The starting design is an antibody Fv modelled against a glutaredoxin domain-containing protein from Actinomycetota. Its heavy chain rests on several target loops and the start of a helix, and its light chain sits farther along that helix.

Target: MSEIVLYGADWCGDCRRAKAWLREHEVPFTDVDVEHDDAARDKAIEIAGGRKNIPVIVLPDGAVLVEPTTTQLAQAIKR

Starting design: VH: EVQLQQSGAELVKPGASVKLSCTASGFTIYSQEIHWVKQRPEQGLEWIGRIKAGAGSTKYDPKFQGKATITADTSSNTAYLQLSSLTSEDTAVYYCARFSNESYWGQGTTLTVSS VL: DIVLTQSQKFMSTSVGDRVSVTCKASQNVNSFLAWYQQKPGQSPKALIYSASTRYSGVPDRFTGSGSGTDFTLTISNVQSEDLAEYFCQQDESTLLTFGGGTKLEIK

Predicted starting complex, target first:
Amino acid sequence: MSEIVLYGADWCGDCRRAKAWLREHEVPFTDVDVEHDDAARDKAIEIAGGRKNIPVIVLPDGAVLVEPTTTQLAQAIKR
Amino acid sequence: EVQLQQSGAELVKPGASVKLSCTASGFTIYSQEIHWVKQRPEQGLEWIGRIKAGAGSTKYDPKFQGKATITADTSSNTAYLQLSSLTSEDTAVYYCARFSNESYWGQGTTLTVSS
Amino acid sequence: DIVLTQSQKFMSTSVGDRVSVTCKASQNVNSFLAWYQQKPGQSPKALIYSASTRYSGVPDRFTGSGSGTDFTLTISNVQSEDLAEYFCQQDESTLLTFGGGTKLEIK
């Protein structure tokens, strides 16, 4: 997987902020809606180790961020 | 119709604790962030924190860390704000709110802390 | 914390006028800026989100503009029912903050 995958929902402020940061910095990502897709929700929970927290962001190297700040997101992408 | 119905006014003594409630109708809090805001005339609006009720994930303004505890019960569609070690500085109107592309405020709960 | 400054605490205007309420952020909030109206004795009511998008049911005379650090709520053709206090709010940070408010009086 060479692209960031974000599992999130429109009601989630952290999801909106993370997506806005990615778009502003022209970082491509796949936006996966967990509100209207039970399979996607179950997958996000599995990836997050059973946590229901969103966003769940999977980096190209397989690293997983759960509810990161934009600073944490930026640092993880830059490394 | 979307509503946030808050519990009634409280008169409490310093040092006590209180738990305020906010019951949603017209939507489920499971898929929402529920926020709590303090309003005093001289201090304006102060954000206390929020809960993502589905995950139980909370975030607080540092000024309220240790003072406020936000919880939710998705089966009753109700969010709660508990305030501890009450002082006169906690006398305020407390609002619950949903902030999104559809934003709603509860009617407010007046808390009076008086000796 | 991101400080939102509404430098005008009080404003007075007349029915039919155009008035602008300003909000300045201490740092870049992009477009994560909302406006609320609070009429006397009522809870706040949402007007604008994302700096310029009106909430459903909000009259067209309410216009939000700006981005970054400088934001404006413009009320054109002011009506008597616009007597209220107006607050800006940012959610660019997970630590949400509000402006100090601007009380609008209608002559």

Residues are numbered sequentially along each chain, not by an antibody scheme. Every structure and outcome here is a model's prediction, and none comes from the lab.

Heavy Ser31, Glu33 and Lys52 gather around target Trp11, while heavy Arg50 and Lys52 form salt bridges with target Asp14. On the helix, light Phe32 lies against target Arg16 and Ala20, and light Asp91 pairs with Arg16. Each trial compares one swap with the reference, the best design so far.

The first trial is heavy p.Ser100Gly, in CDR-H3, where the serine has no steady contact with the target. The swap is predicted to be harmless, and the reference stays. Glycine only grazes target Arg16, while heavy Lys52 settles against target Glu67 and heavy Ser31 loses a hydrogen bond to target Glu35. The hydroxyl at position 100 seems dispensable.

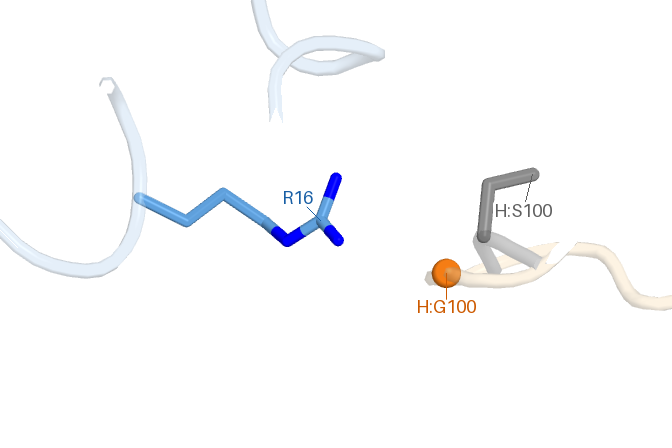
Heavy p.Ser100Gly near target Arg16, with the old side chain in gray, the new one in orange and the target's residues in blue. Here and below, any dashes link polar atoms that lie close in one sampled model; the text goes by what most predictions agree on, which may be fewer bonds.

Heavy p.Ser31Gly alters a CDR-H1 serine that lies against target Trp11, hydrogen-bonds to it through the backbone and also bonds to target Glu35. The variant scores far below the reference and is dropped. The model can no longer place the antibody with confidence. Glycine removes the side chain and loosens the backbone, either of which could unsettle this loop.

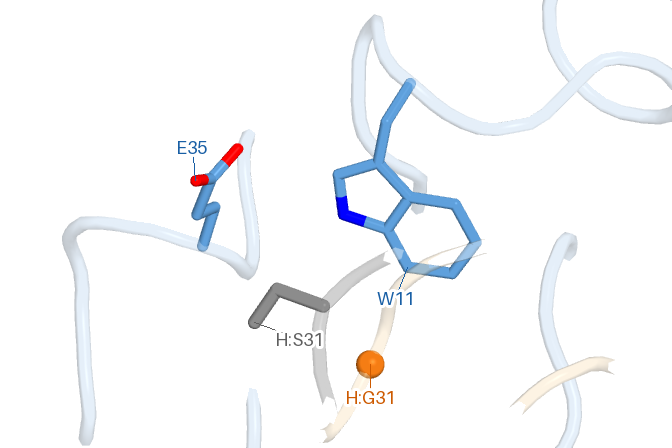
Heavy p.Ser31Gly with target Trp11 and Glu35.

Next door, heavy p.Gln32Phe replaces a glutamine that only brushes target Trp11. This design is far less likely to bind, by the model, and is set aside. No reliable pose emerges. Since the glutamine offers so little contact, the trouble may be finding room for a rigid ring.

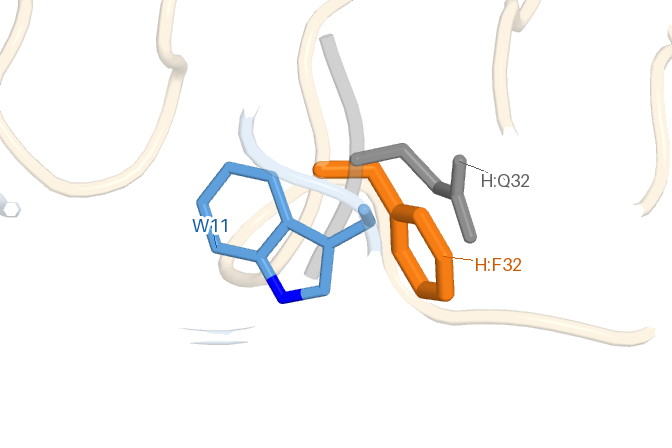
Heavy p.Gln32Phe beside target Trp11.

In CDR-H2, heavy p.Ser57Thr adds a methyl group to a residue that hydrogen-bonds to target Glu67. The swap is predicted to be harmful, so serine stays. Threonine merely skims target Asn53 and Glu67, without the hydrogen bond, and heavy Ala55 loses its close fit against Asn53. The branch probably keeps the hydroxyl from lining up.

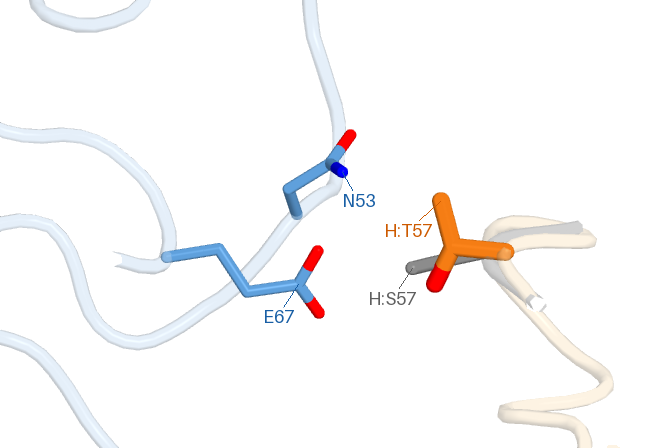
Heavy p.Ser57Thr with target Asn53 and Glu67.

Heavy p.Gln32Ala returns to the glutamine at the edge of target Trp11. It scores above the reference and takes its place. Alanine touches Trp11 just as lightly, and heavy Ser31 loses its bond to target Glu35, so the contacts do not explain the gain. Given the phenylalanine result, a small residue may let the loop sit more comfortably.

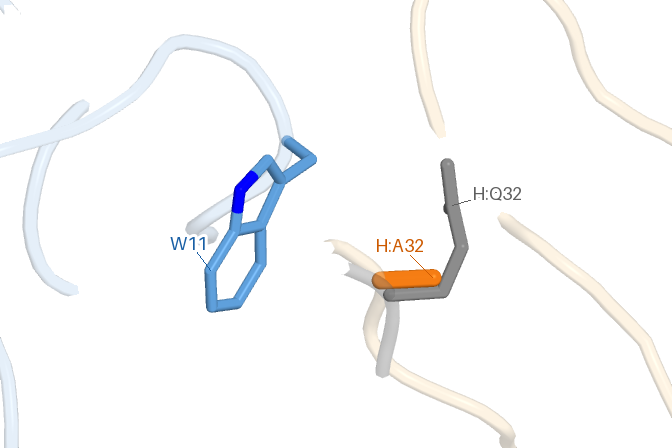
Heavy p.Gln32Ala beside target Trp11.

Heavy p.Glu33Arg reverses a charge. The glutamate lies against target Trp11 and Cys12 and hydrogen-bonds to the backbone of Gly13, but sits near the like-charged target Asp14. By the model, the variant is much less likely to bind, and it is discarded. Its placement on the target becomes uncertain. Arginine could in principle pair with Asp14, but it is longer, cannot accept a backbone hydrogen bond with its side chain, and adds positive charge where heavy Arg50 and Lys52 already supply it.

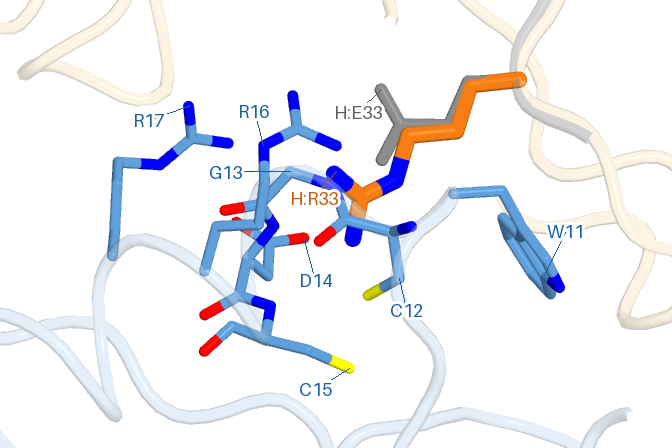
Heavy p.Glu33Arg laid onto the reference pose, with target Trp11, Cys12, Gly13, Asp14, Arg16 and Arg17 among the residues drawn.

Heavy p.Phe99Pro changes a CDR-H3 residue in glancing contact with target Arg16. It scores about level with the reference, which is retained. Proline makes no lasting contact, and heavy Ser31 regains its bond to target Glu35. As with position 100, this part of the loop appears to contribute little.

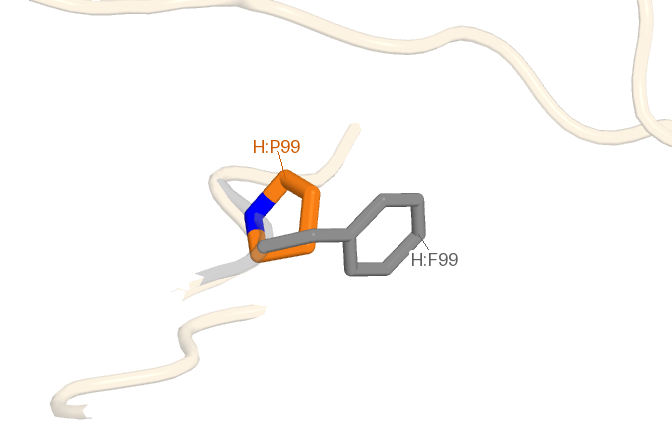
Heavy p.Phe99Pro, with no target residue close enough to be drawn.

Heavy p.Ala32Val enlarges the alanine that just reaches target Trp11. The result scores below the reference, and alanine remains. Valine makes the same faint contact, but heavy Ser31 no longer rests against Trp11. With alanine ahead of glutamine, phenylalanine and valine, the position seems to have little space to spare.

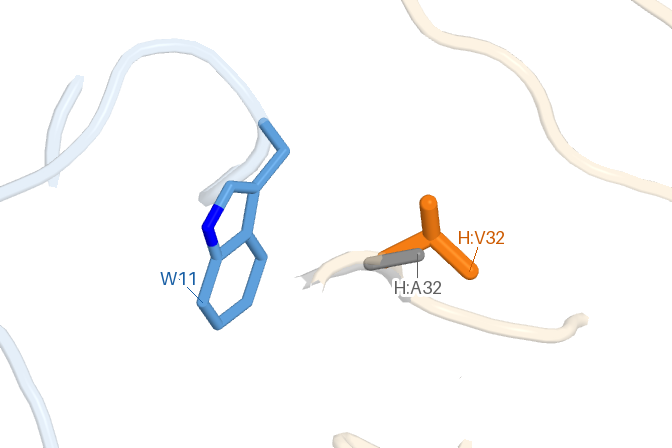
Heavy p.Ala32Val beside target Trp11.

Heavy p.Tyr30Thr replaces a CDR-H1 ring that loosely touches target Trp11, Arg41 and Lys52. The swap is predicted to be helpful and joins the reference. Threonine keeps only the light touch on Trp11, while heavy Ser31 trades its packing against Trp11 for the bond to target Glu35. Perhaps the tyrosine takes up room without making a useful contact.

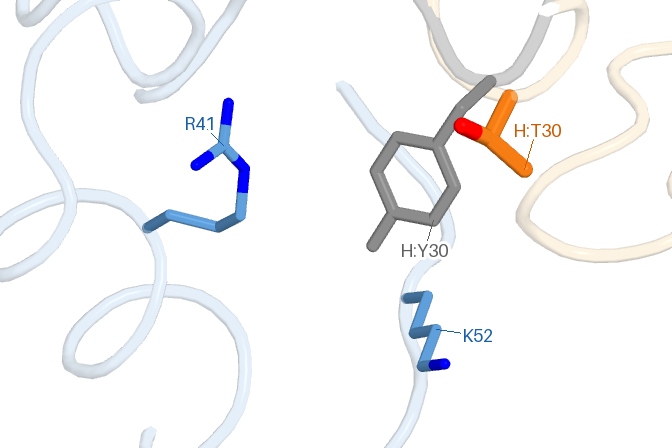
Heavy p.Tyr30Thr with target Arg41 and Lys52.

Heavy p.Ser31Thr alters the serine whose contact is now that hydrogen bond to target Glu35. The model finds this variant less likely to bind, and it is not kept. Threonine forms a backbone bond to target Trp11 instead, and heavy Lys52 closes against target Glu67. Both glycine and threonine fall short here, suggesting a need for a small, unbranched side chain. The Glu35 bond alone is a poor explanation, since it comes and goes in other trials without a penalty.

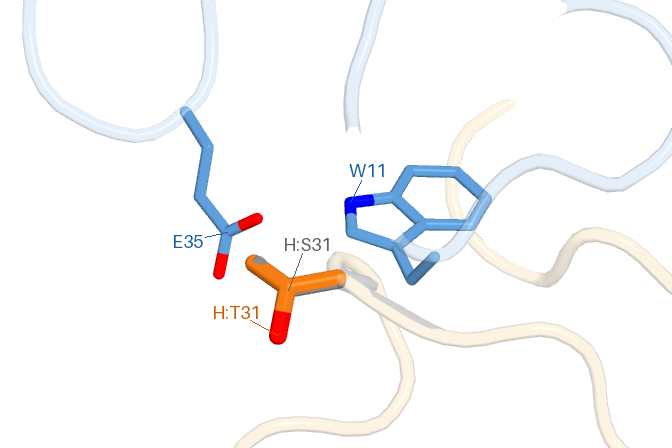
Heavy p.Ser31Thr with target Trp11 and Glu35.

Heavy p.Gly54Asp adds an acid in CDR-H2, where glycine makes only passing contact with target Lys52. This design is more likely to bind, by the model, and becomes the reference. The aspartate forms a salt bridge with that lysine, so the gain probably comes from giving a nearby positive charge a partner.

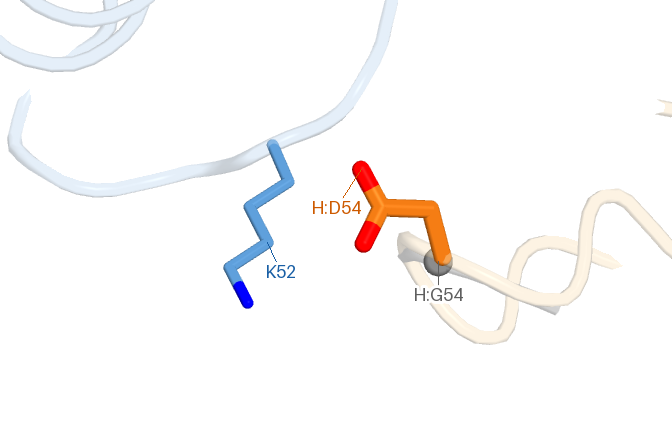
Heavy p.Gly54Asp beside target Lys52.

In CDR-L3, light p.Asp91Phe replaces a residue with a salt bridge to target Arg16 and a backbone hydrogen bond to target Arg17. The change is predicted to be harmful and is left out. The backbone bond survives, but the salt bridge is gone, and the ring apparently offers nothing to make up for it.

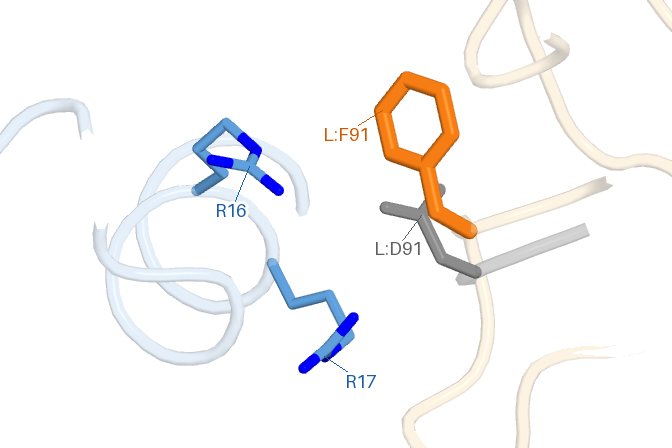
Light p.Asp91Phe with target Arg16 and Arg17.

Heavy p.Lys52Arg keeps the charge of a well-connected residue. The lysine lies along target Trp11, bridges to target Asp14 and Glu67, and hydrogen-bonds to the backbone of target Ile54. The variant scores far below the reference, so lysine stays. Arginine retains all these contacts and also presses against Asp14, which leaves the drop unexplained. Its broad, flat tip may suit this spot less well than lysine's compact amine.

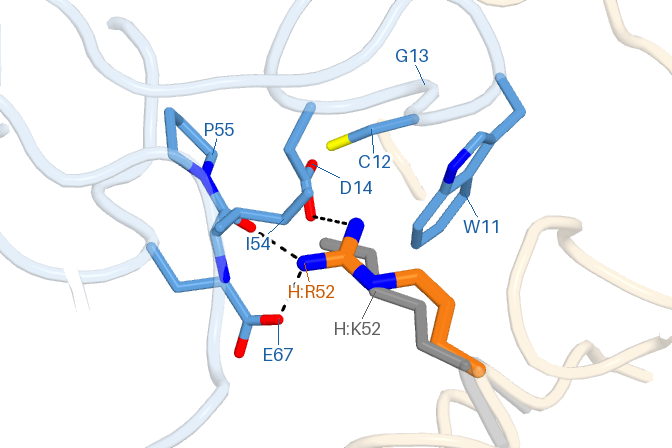
Heavy p.Lys52Arg with target Trp11, Asp14, Ile54 and Glu67 among the surrounding residues.

Light p.Glu92Ala trims a CDR-L3 glutamate that only grazes target Arg17. It scores above the reference and is carried forward. Alanine's contact is equally slight, while heavy Lys52 now nestles against target Glu67. That shift also appears in trials with no gain, so the cause is unclear. The glutamate forms no salt bridge, and removing an unpaired charge may help.

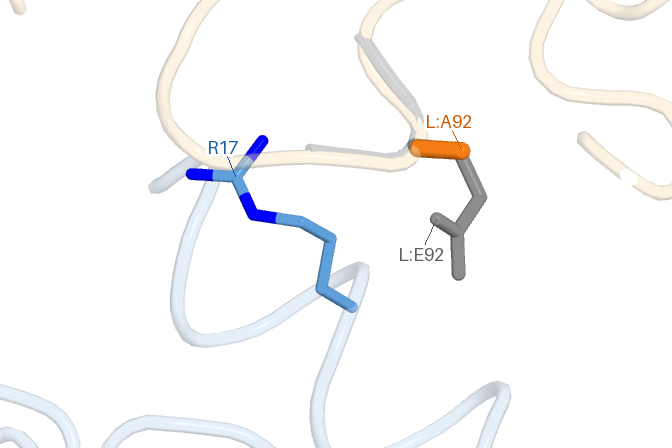
Light p.Glu92Ala beside target Arg17.

Light p.Thr94Phe puts a ring where threonine skims target Asp14 and Arg17. The swap is predicted to be harmless but no better, and the reference stands. Phenylalanine touches the same residues just as lightly, and heavy Arg50 gains a salt bridge to target Glu67. The extra bulk seems to find no surface to settle on.

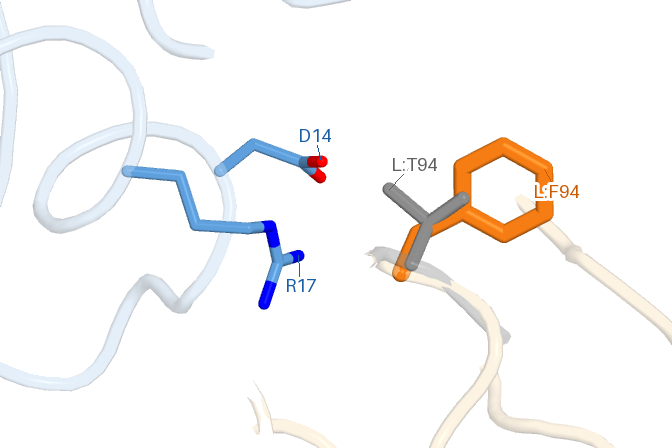
Light p.Thr94Phe with target Asp14 and Arg17.

The best design carries heavy p.Tyr30Thr/p.Gln32Ala/p.Gly54Asp and light p.Glu92Ala. It scores far above the start, with a confidently predicted interface in which heavy Asp54 also pairs with target Arg41, and light Asn30 hydrogen-bonds to target Glu24.

Final design: VH: EVQLQQSGAELVKPGASVKLSCTASGFTITSAEIHWVKQRPEQGLEWIGRIKADAGSTKYDPKFQGKATITADTSSNTAYLQLSSLTSEDTAVYYCARFSNESYWGQGTTLTVSS VL: DIVLTQSQKFMSTSVGDRVSVTCKASQNVNSFLAWYQQKPGQSPKALIYSASTRYSGVPDRFTGSGSGTDFTLTISNVQSEDLAEYFCQQDASTLLTFGGGTKLEIK

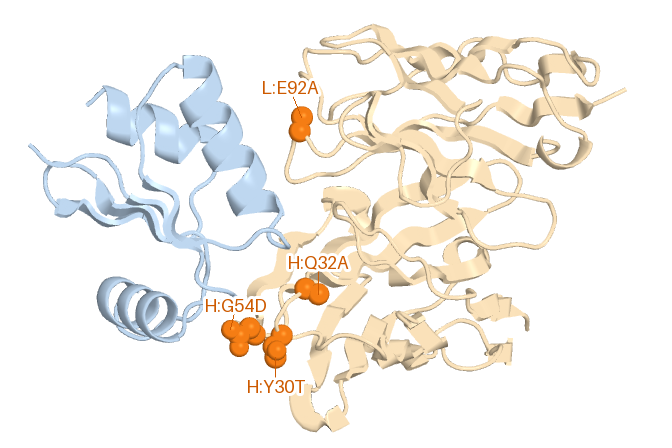
The whole final complex, with the target in pale blue, the binder in pale orange and the side chains that differ from the start as orange spheres.

For this target, the predictions favor a heavy-chain core of Glu33 against target Trp11, Cys12 and Gly13, and Lys52 reaching target Asp14 and Glu67. Heavy Arg50 and light Phe32 also hold contacts, though neither is varied here. Serines suit heavy 31 and 57, near target Glu35 and Glu67. Acids suit the places where they form salt bridges: heavy 54 facing target Lys52 and Arg41, and light 91 facing target Arg16. At the margins, smaller residues are preferred, with threonine at heavy 30 and alanine at heavy 32 and light 92, while heavy 99 and 100 and light 94 tolerate the swaps tried. The changes to avoid are bulk at heavy 32, glycine at heavy 31, branching at either serine, loss of the light 91 charge, and arginine at heavy 33 or 52, however well its charge seems to match.